Antibody mutations at the surface of a Streptomyces DUF5988 protein

The starting design is an antibody Fv directed at a DUF5988 family protein from Streptomyces.

Starting design: VH: EVQLVESGGGLMRPGGSLKLSCAASGFTFGLYKMSWVRQTPEKRLEWVAYINPYETAAYYADTEKGRFTISRDNAKNTLYLQLSSLKIEDTAMYYCVRGPSDESGGLYWGQGTSVTVSS VL: DIKMTQSPSSMYASLGERVTFTCKASQDVYNFVSWFQQRPGKSPKTLIYRASNLADGVPSRFSGSGSGQDYSLTISSLEYEDMGVYFCLQTRDHQQTFGGGTKLELK

Target, possibly one domain of the full protein: MGTPHRLTQSLLIALEGGPPEVPDTVRVQTAARPEKVAVAYYGRHEHYEFTGCHVPVQDGTAPLYRWTYSTKIAE

Predicted complex (target, then binder):
Amino acid sequence: MGTPHRLTQSLLIALEGGPPEVPDTVRVQTAARPEKVAVAYYGRHEHYEFTGCHVPVQDGTAPLYRWTYSTKIAE
Amino acid sequence: EVQLVESGGGLMRPGGSLKLSCAASGFTFGLYKMSWVRQTPEKRLEWVAYINPYETAAYYADTEKGRFTISRDNAKNTLYLQLSSLKIEDTAMYYCVRGPSDESGGLYWGQGTSVTVSS
Amino acid sequence: DIKMTQSPSSMYASLGERVTFTCKASQDVYNFVSWFQQRPGKSPKTLIYRASNLADGVPSRFSGSGSGQDYSLTISSLEYEDMGVYFCLQTRDHQQTFGGGTKLELK
């Protein structure tokens, strides 16, 4: 029974609706598809929710997340 | 090798409609945000609209107030801008622009197509 | 909307001079500033993206700097082909806004 205790997994997700320079895809560290994600980008968190849809990306499909709001990262 | 070639401009009367096209080549079109930017006769640059790669979200300059529609056909590598209820103030050179994108090295500008609105 | 202010509207400089363009944002734009050159009769060409990154094919005499609300484009040694109008753009928000431009003319 040799399953790693802290297996790092990642998921490629697609983003829409955030500031124009936020990437269209990001990789997030998660064991399962979350309902909500926060993407840190230049001093802020951009918050997204899963739309229930998947979209084509370079090497397959990705779950699509839609922007909801922005918060400032505490220093 | 990246090319963006706009077409469909012309001379229009106020209240008219016009559809601009942009043929894209030299890159994977469906991976990029695409934009329209215009330059007025006074040489001011104004962002008009952008559309995400997935055709699911589009954004417009507040000044257009629902008169313009950006769209894309990823199978044809083509970006569109439908101009409606044209005003004299819409007179400009309209540029197809690739971007913004975190991976592409900045905006890439097309050659422009001219729209003139006059009575 | 975030206002981008470029001043002056025109500059005069001699070949070989160091030239600096400035652009001030009405609020923090987090280095989401691009700089463009428009030569007479041509479409704009990207010089700098994300405040300080040189676009492909742009000569190394061009550089960008700044943070917060204050951004600059510098030509280290002016060449004849650098004549034209220089614009900044913020892409922090959906409502993307250009500066009014600065025309560079030979002295």

All structures and binding effects here come from computation, not measurement. Binder residues carry HC or LC, for heavy or light chain, and unprefixed residues are the target's. Numbering is sequential along each chain.

The Fv sits over the target loop from G17 to D24. HC K33 forms a salt bridge with D24 and hydrogen bonds to the backbone of P20 and V22. HC Y59 and LC H94 hydrogen bond to the G17 backbone, and LC T91 to E21. On one flank HC Y54 lies against A14, V55 and L64. On the other, LC F32 meets Y41 and Y42, and LC R92 sits near R44.

Q: What is the predicted verdict on HC K33→Y with LC T91→L: tighter, looser, or the same binding?

A: Much looser. The variant cannot be placed reliably, so its contacts are unknown. Tyrosine cannot reproduce the lysine's salt bridge to D24, nor leucine the threonine's hydrogen bond to E21, and either loss could matter.

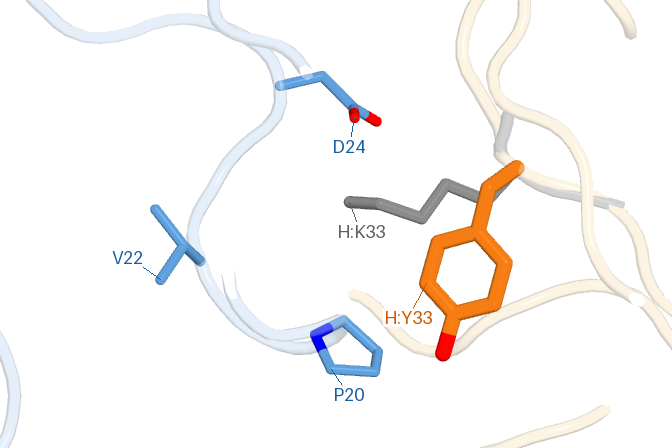
HC K33→Y is overlaid on the earlier pose near P20, V22 and D24, with the old side chain gray, the new one orange and target residues blue. Each close-up shows one of several predicted models, with close polar atoms joined by dashes; the text follows the consensus of the predictions, so the two can differ.

Q: How is the computed favourability of binding affected by HC A57→T with LC F32→Y?

A: It goes down. The added hydroxyl of LC Y32 bonds to E46, while HC T57 finds no lasting partner. The pose shifts, and hydrogen bonds from HC N52 to E16 and from HC Y54 to the D24 backbone disappear, perhaps outweighing the gain.

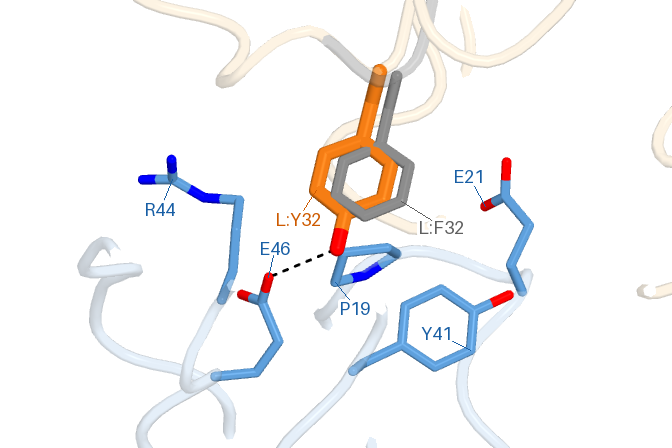
LC F32→Y is shown near P19, Y41 and E46, with the old binder overlaid on the new pose.

Q: What impact do HC Y54→F, HC G105→P and LC R92→L have on predicted binding strength?

A: It increases, and this variant becomes the current lead. LC L92 only grazes the target, but it removes a positive charge beside R44, plausibly easing repulsion. HC F54 gives up the bond to the D24 backbone yet stays against A14 and V55. HC P105 makes no steady contact. The contributions cannot be separated.

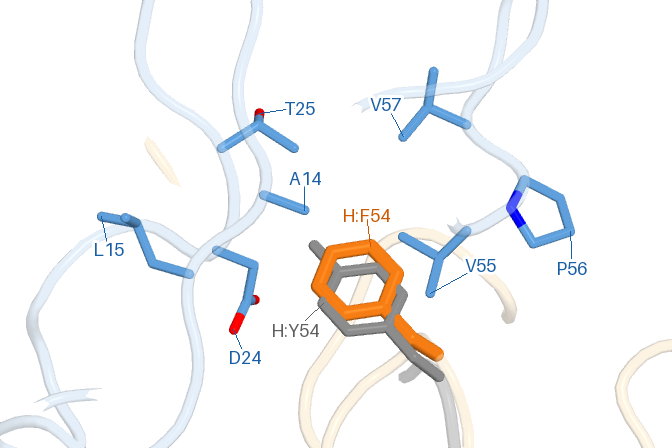
HC Y54→F is shown with A14, D24 and V55.

Q: Is the modelled interaction likely to be reinforced by HC P53→R with LC F32→A?

A: No, likely undermined. LC A32 still reaches Y42 but loses Y41, which the larger ring covered. HC R53 adds a backbone hydrogen bond to D24, and LC R50 gains a salt bridge with E21, but these apparently fail to repay the loss of the aromatic ring or the rigid proline.

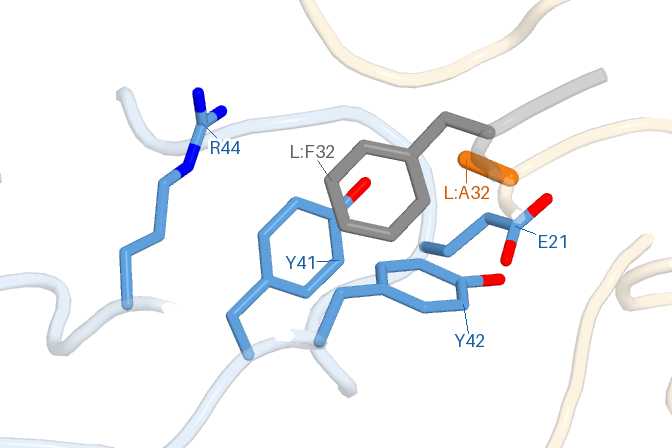
LC F32→A is shown with E21, Y41 and Y42.

Q: Are HC F54→M and LC N31→K expected to let the binder engage the target more strongly?

A: No, far less strongly. The phenyl ring touches A14, D24 and V55, whereas the flexible methionine keeps only V55. LC K31 also loses the asparagine's contact with Y42, so both flanks seem to suffer.

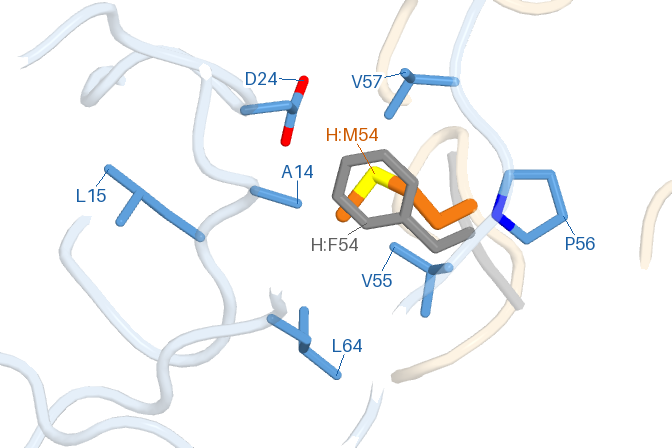
HC F54→M is shown with A14, D24 and V55.

Q: Is binding predicted to be tighter, looser, or the same with HC L31→F and HC F54→M?

A: Much looser. HC F31 settles against Q58, but the methionine again keeps only V55, and LC R50 loses its hydrogen bond to Y41. A repeat setback with a different companion mutation casts suspicion on the methionine.

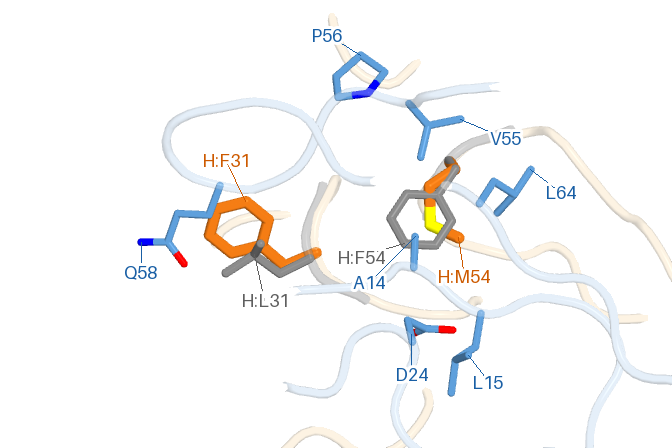
HC F54→M and HC L31→F are shown with A14, D24, V55 and Q58.

Q: What happens to the computed favourability of binding with LC R50→L and LC T91→S?

A: It goes up, and both mutations join the current lead. LC L50 gives up the arginine's hydrogen bond to Y41 and rests against E21 as well as Y42. LC S91 preserves the hydrogen bond to E21 with less bulk. A compact nonpolar group beside a small hydroxyl may fit better around this glutamate.

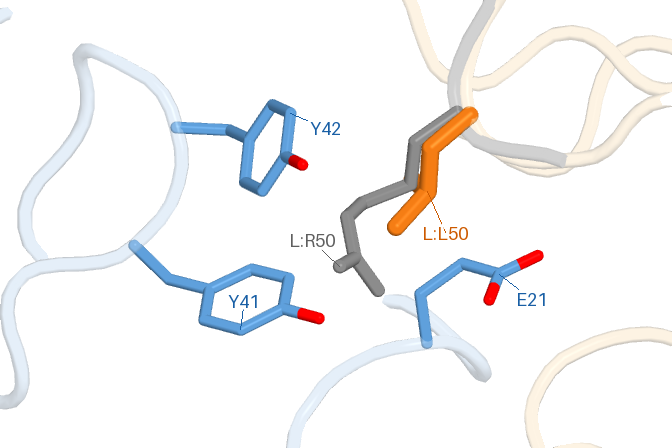
LC R50→L is shown with E21, Y41 and Y42.

Q: How does predicted binding strength respond to HC K33→N, HC A57→N and LC Y30→D?

A: It decreases sharply. Short, neutral HC N33 hydrogen bonds to D24 but loses the salt bridge and the backbone bonds to P20 and V22. LC D30 pairs with R44 while letting go of K72, and HC N57 bonds to the G17 backbone. The missing lysine is a likely cost.

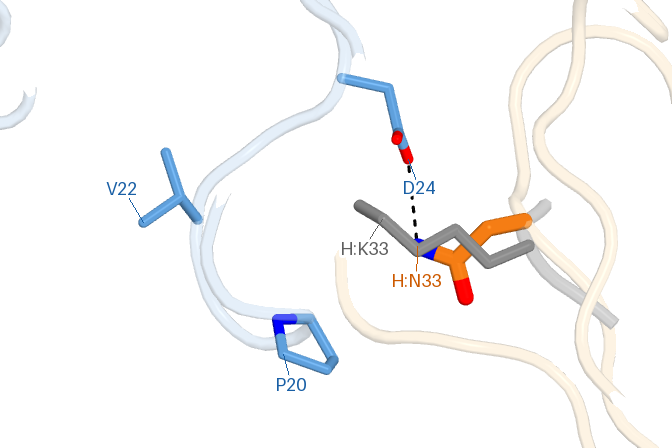
HC K33→N is shown with P20, V22 and D24.

Q: Are LC Y30→W and LC N31→E likely to reinforce the modelled interaction?

A: No, they likely weaken it. Tryptophan meets R44 and K72 as tyrosine does, so its size brings no new partner. LC E31 loses the contact with Y42, while LC F32 slips from E21 and LC L92 from R44, suggesting a poorer light-chain fit.

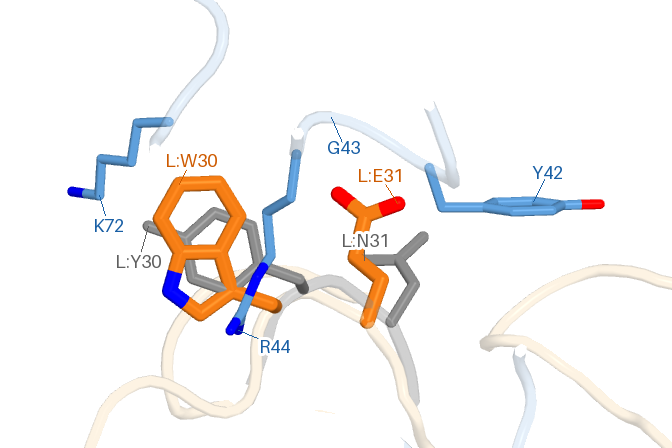
LC Y30→W and LC N31→E are shown with Y42, R44 and K72.

Q: Will HC Y59→I with LC L92→F let the binder engage more strongly in the prediction?

A: No, less strongly. Isoleucine stays against G17 but has no hydroxyl for its backbone. LC F92 adds contact with Y41, including a hydrogen bond from its own backbone, yet LC Y30 leaves R44 and K72 for Y42. Either the lost bond or this rearrangement could be responsible.

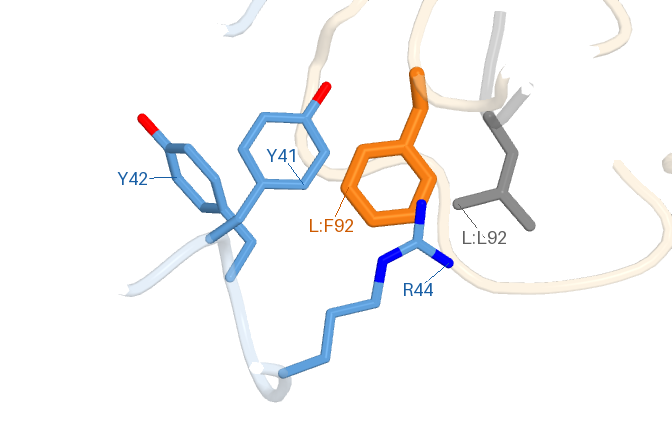
LC L92→F is shown with Y41, Y42 and R44.

Q: What is the computed verdict on HC Y59→H, LC S91→V and LC Q96→W: tighter, looser, or the same?

A: Much looser. No dependable pose emerges, so contacts cannot explain it. Valine lacks the hydroxyl that bonds to E21, tryptophan might crowd P20 where glutamine fits, and histidine may fall short of G17.

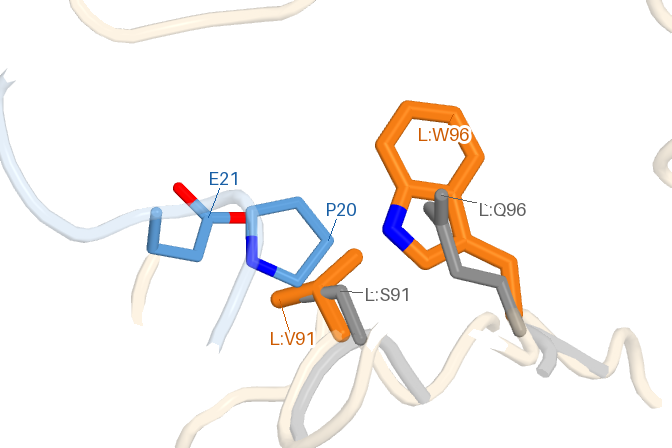
LC S91→V and LC Q96→W are overlaid on the earlier pose near P20 and E21.

Q: How is the predicted favourability of binding affected by LC L50→Y with LC H94→L?

A: It goes down steeply. LC Y50 keeps Y42 but loses E21, and LC L94 merely brushes G18 where histidine lay against G17. Neighbouring contacts with Y42 and R44 also vanish. Although LC S34 gains a bond to E21, the hold on the target loop seems to loosen.

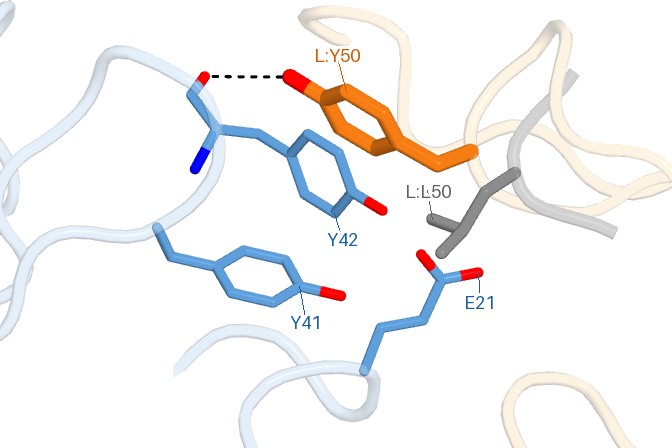
LC L50→Y is shown with E21, Y41 and Y42.

Q: What impact do HC Y59→A and LC S91→T have on computed binding strength?

A: It decreases greatly. Alanine loses both the contact and the hydrogen bond with G17, and HC Y50 comes away from P20. LC T91, the starting residue, still bonds to E21. The missing tyrosine is the likelier cause, though threonine may contribute.

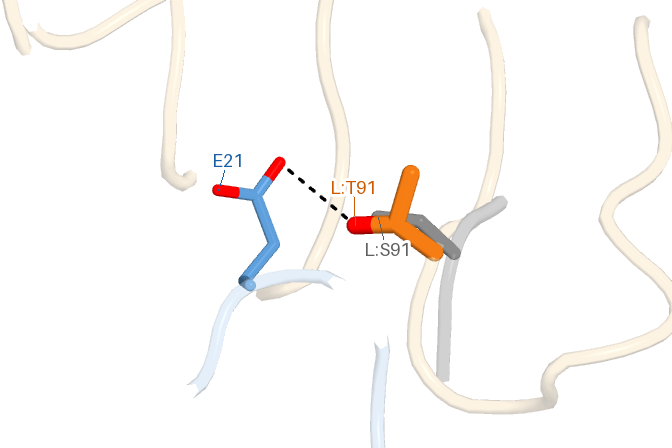
LC S91→T is shown with E21.

Q: Is the modelled interaction likely to be reinforced by HC F54→W, HC Y59→N and LC F32→I?

A: No, likely undermined severely. HC W54 extends to P56 and L64 and bonds to the P56 backbone. However, HC N59 loses G17, LC I32 loses the ring's contact with P19, and LC S91 no longer bonds to E21. More contact on the flank apparently does not offset these losses along the central loop.

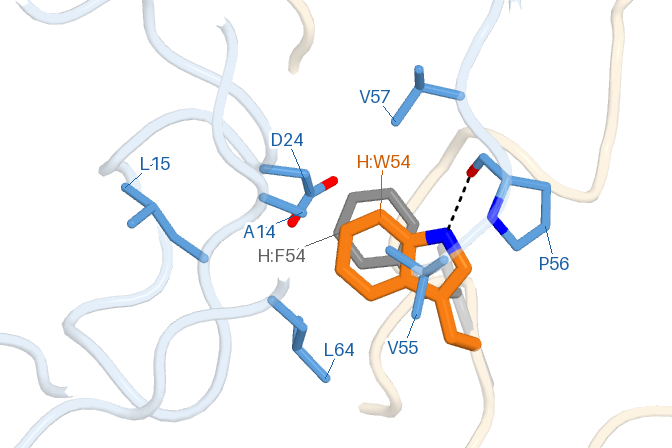
HC F54→W is shown with A14, D24, V55, P56 and L64.

Q: Are HC P53→Y and LC L92→V expected to make the binder engage more strongly?

A: No, far less strongly. HC Y53 adds contact with T25 and a backbone hydrogen bond to D24, but the shorter LC V92 only skims R44. HC T56 loses L64, and LC F32 loses Y42. Both variants replacing this proline fare poorly, so it may help shape its loop.

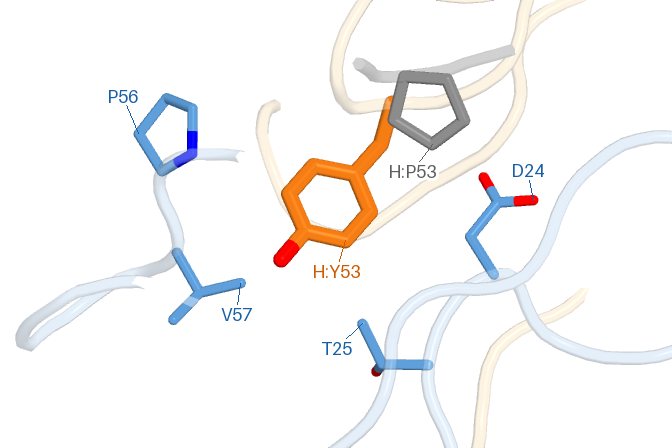
HC P53→Y is shown with D24, T25, P56 and V57.

Q: Is binding predicted to be tighter, looser, or the same with HC E103→L and HC S104→G?

A: Tighter, and both mutations enter the current lead. Neither position steadily touches the target before or after, so the effect looks indirect. HC D102 now meets D24 and bonds to the T25 backbone, while HC P105 reaches E21. Glycine may let the binder loop settle differently, and shedding a negative charge may help near this acidic surface.

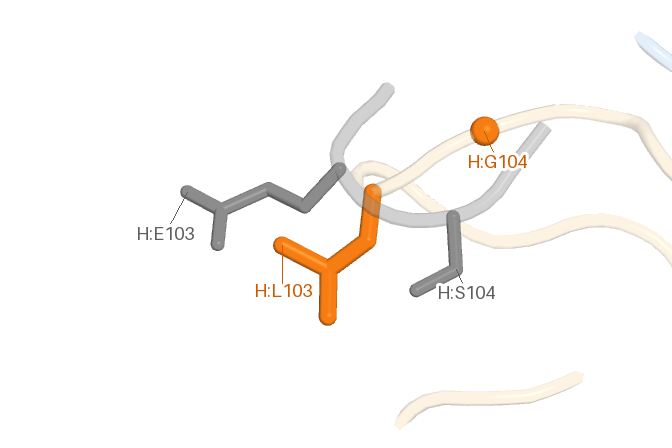
HC E103→L and HC S104→G are shown, with no target residue near enough to draw.

Q: What happens to the computed favourability of binding with LC S91→Q and LC L92→E?

A: It drops sharply. LC E92 forms a salt bridge with R44, but LC Q91 touches E21 without the serine's hydrogen bond. Heavy-chain contacts with E16, G17 and P20 also disappear. The longer glutamine may be disturbing how the target loop sits.

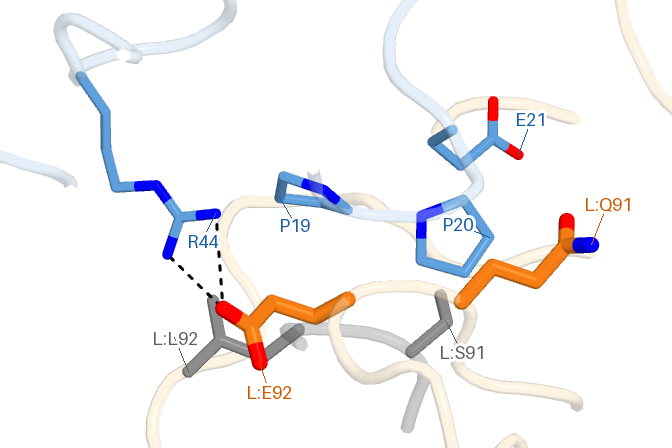
LC S91→Q and LC L92→E are shown with P19, P20, E21 and R44.

Q: How does predicted binding strength respond to HC Y59→R with LC Y30→I?

A: It decreases greatly. Arginine hardly reaches G17, and LC I30 keeps R44 but loses K72. HC P100, HC D102 and HC P105 also lose contacts along the target loop. The flat tyrosine rings may provide a fit that these replacements cannot.

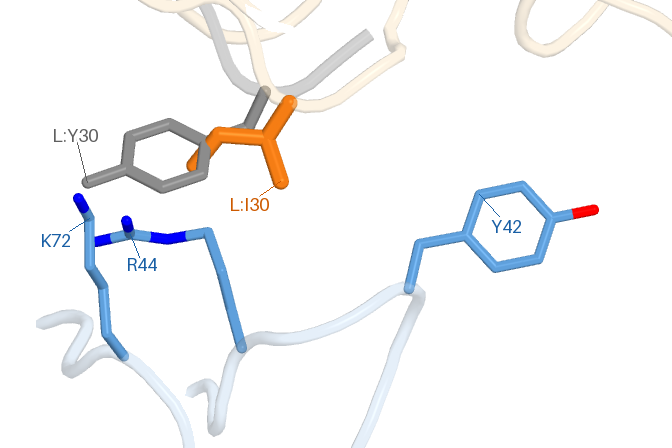
LC Y30→I is shown with Y42, R44 and K72.

The best design overall carries HC Y54→F, HC E103→L, HC S104→G, HC G105→P, LC R50→L, LC T91→S and LC R92→L. It is predicted to bind far better than the start, and its interface is modelled with confidence.

Final design: VH: EVQLVESGGGLMRPGGSLKLSCAASGFTFGLYKMSWVRQTPEKRLEWVAYINPFETAAYYADTEKGRFTISRDNAKNTLYLQLSSLKIEDTAMYYCVRGPSDLGPGLYWGQGTSVTVSS VL: DIKMTQSPSSMYASLGERVTFTCKASQDVYNFVSWFQQRPGKSPKTLIYLASNLADGVPSRFSGSGSGQDYSLTISSLEYEDMGVYFCLQSLDHQQTFGGGTKLELK

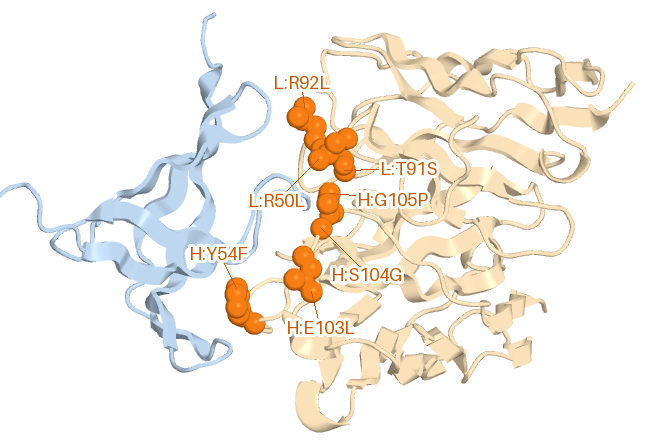
The whole final complex is shown with the target pale blue, the binder pale orange and side chains that differ from the start as orange spheres.

What does this target want from a binder? Every variant combines mutations, so preferences at single positions are inferences. The predictions favour a close hold on the loop from G17 to D24: a long, positive lysine at HC 33 for D24 and the nearby backbone, tyrosine at HC 59 and histidine at LC 94 against G17, and a small hydroxyl at LC 91 for E21.

On the flanks, they favour phenylalanine at HC 54 against A14 and V55, phenylalanine at LC 32 against Y41 and Y42, and tyrosine at LC 30 along R44 and K72. Asparagine suits LC 31, and leucine suits LC 50 and LC 92. Proline at HC 53 and the leucine, glycine and proline at HC 103 to 105 appear to support useful loop shapes.

The predictions discourage methionine at HC 54, charge at LC 31, larger or nonpolar side chains at LC 91, and probably a positive charge facing R44. Above all, they disfavour gaining a hydrogen bond or salt bridge at the edge while giving up the hold on the central loop.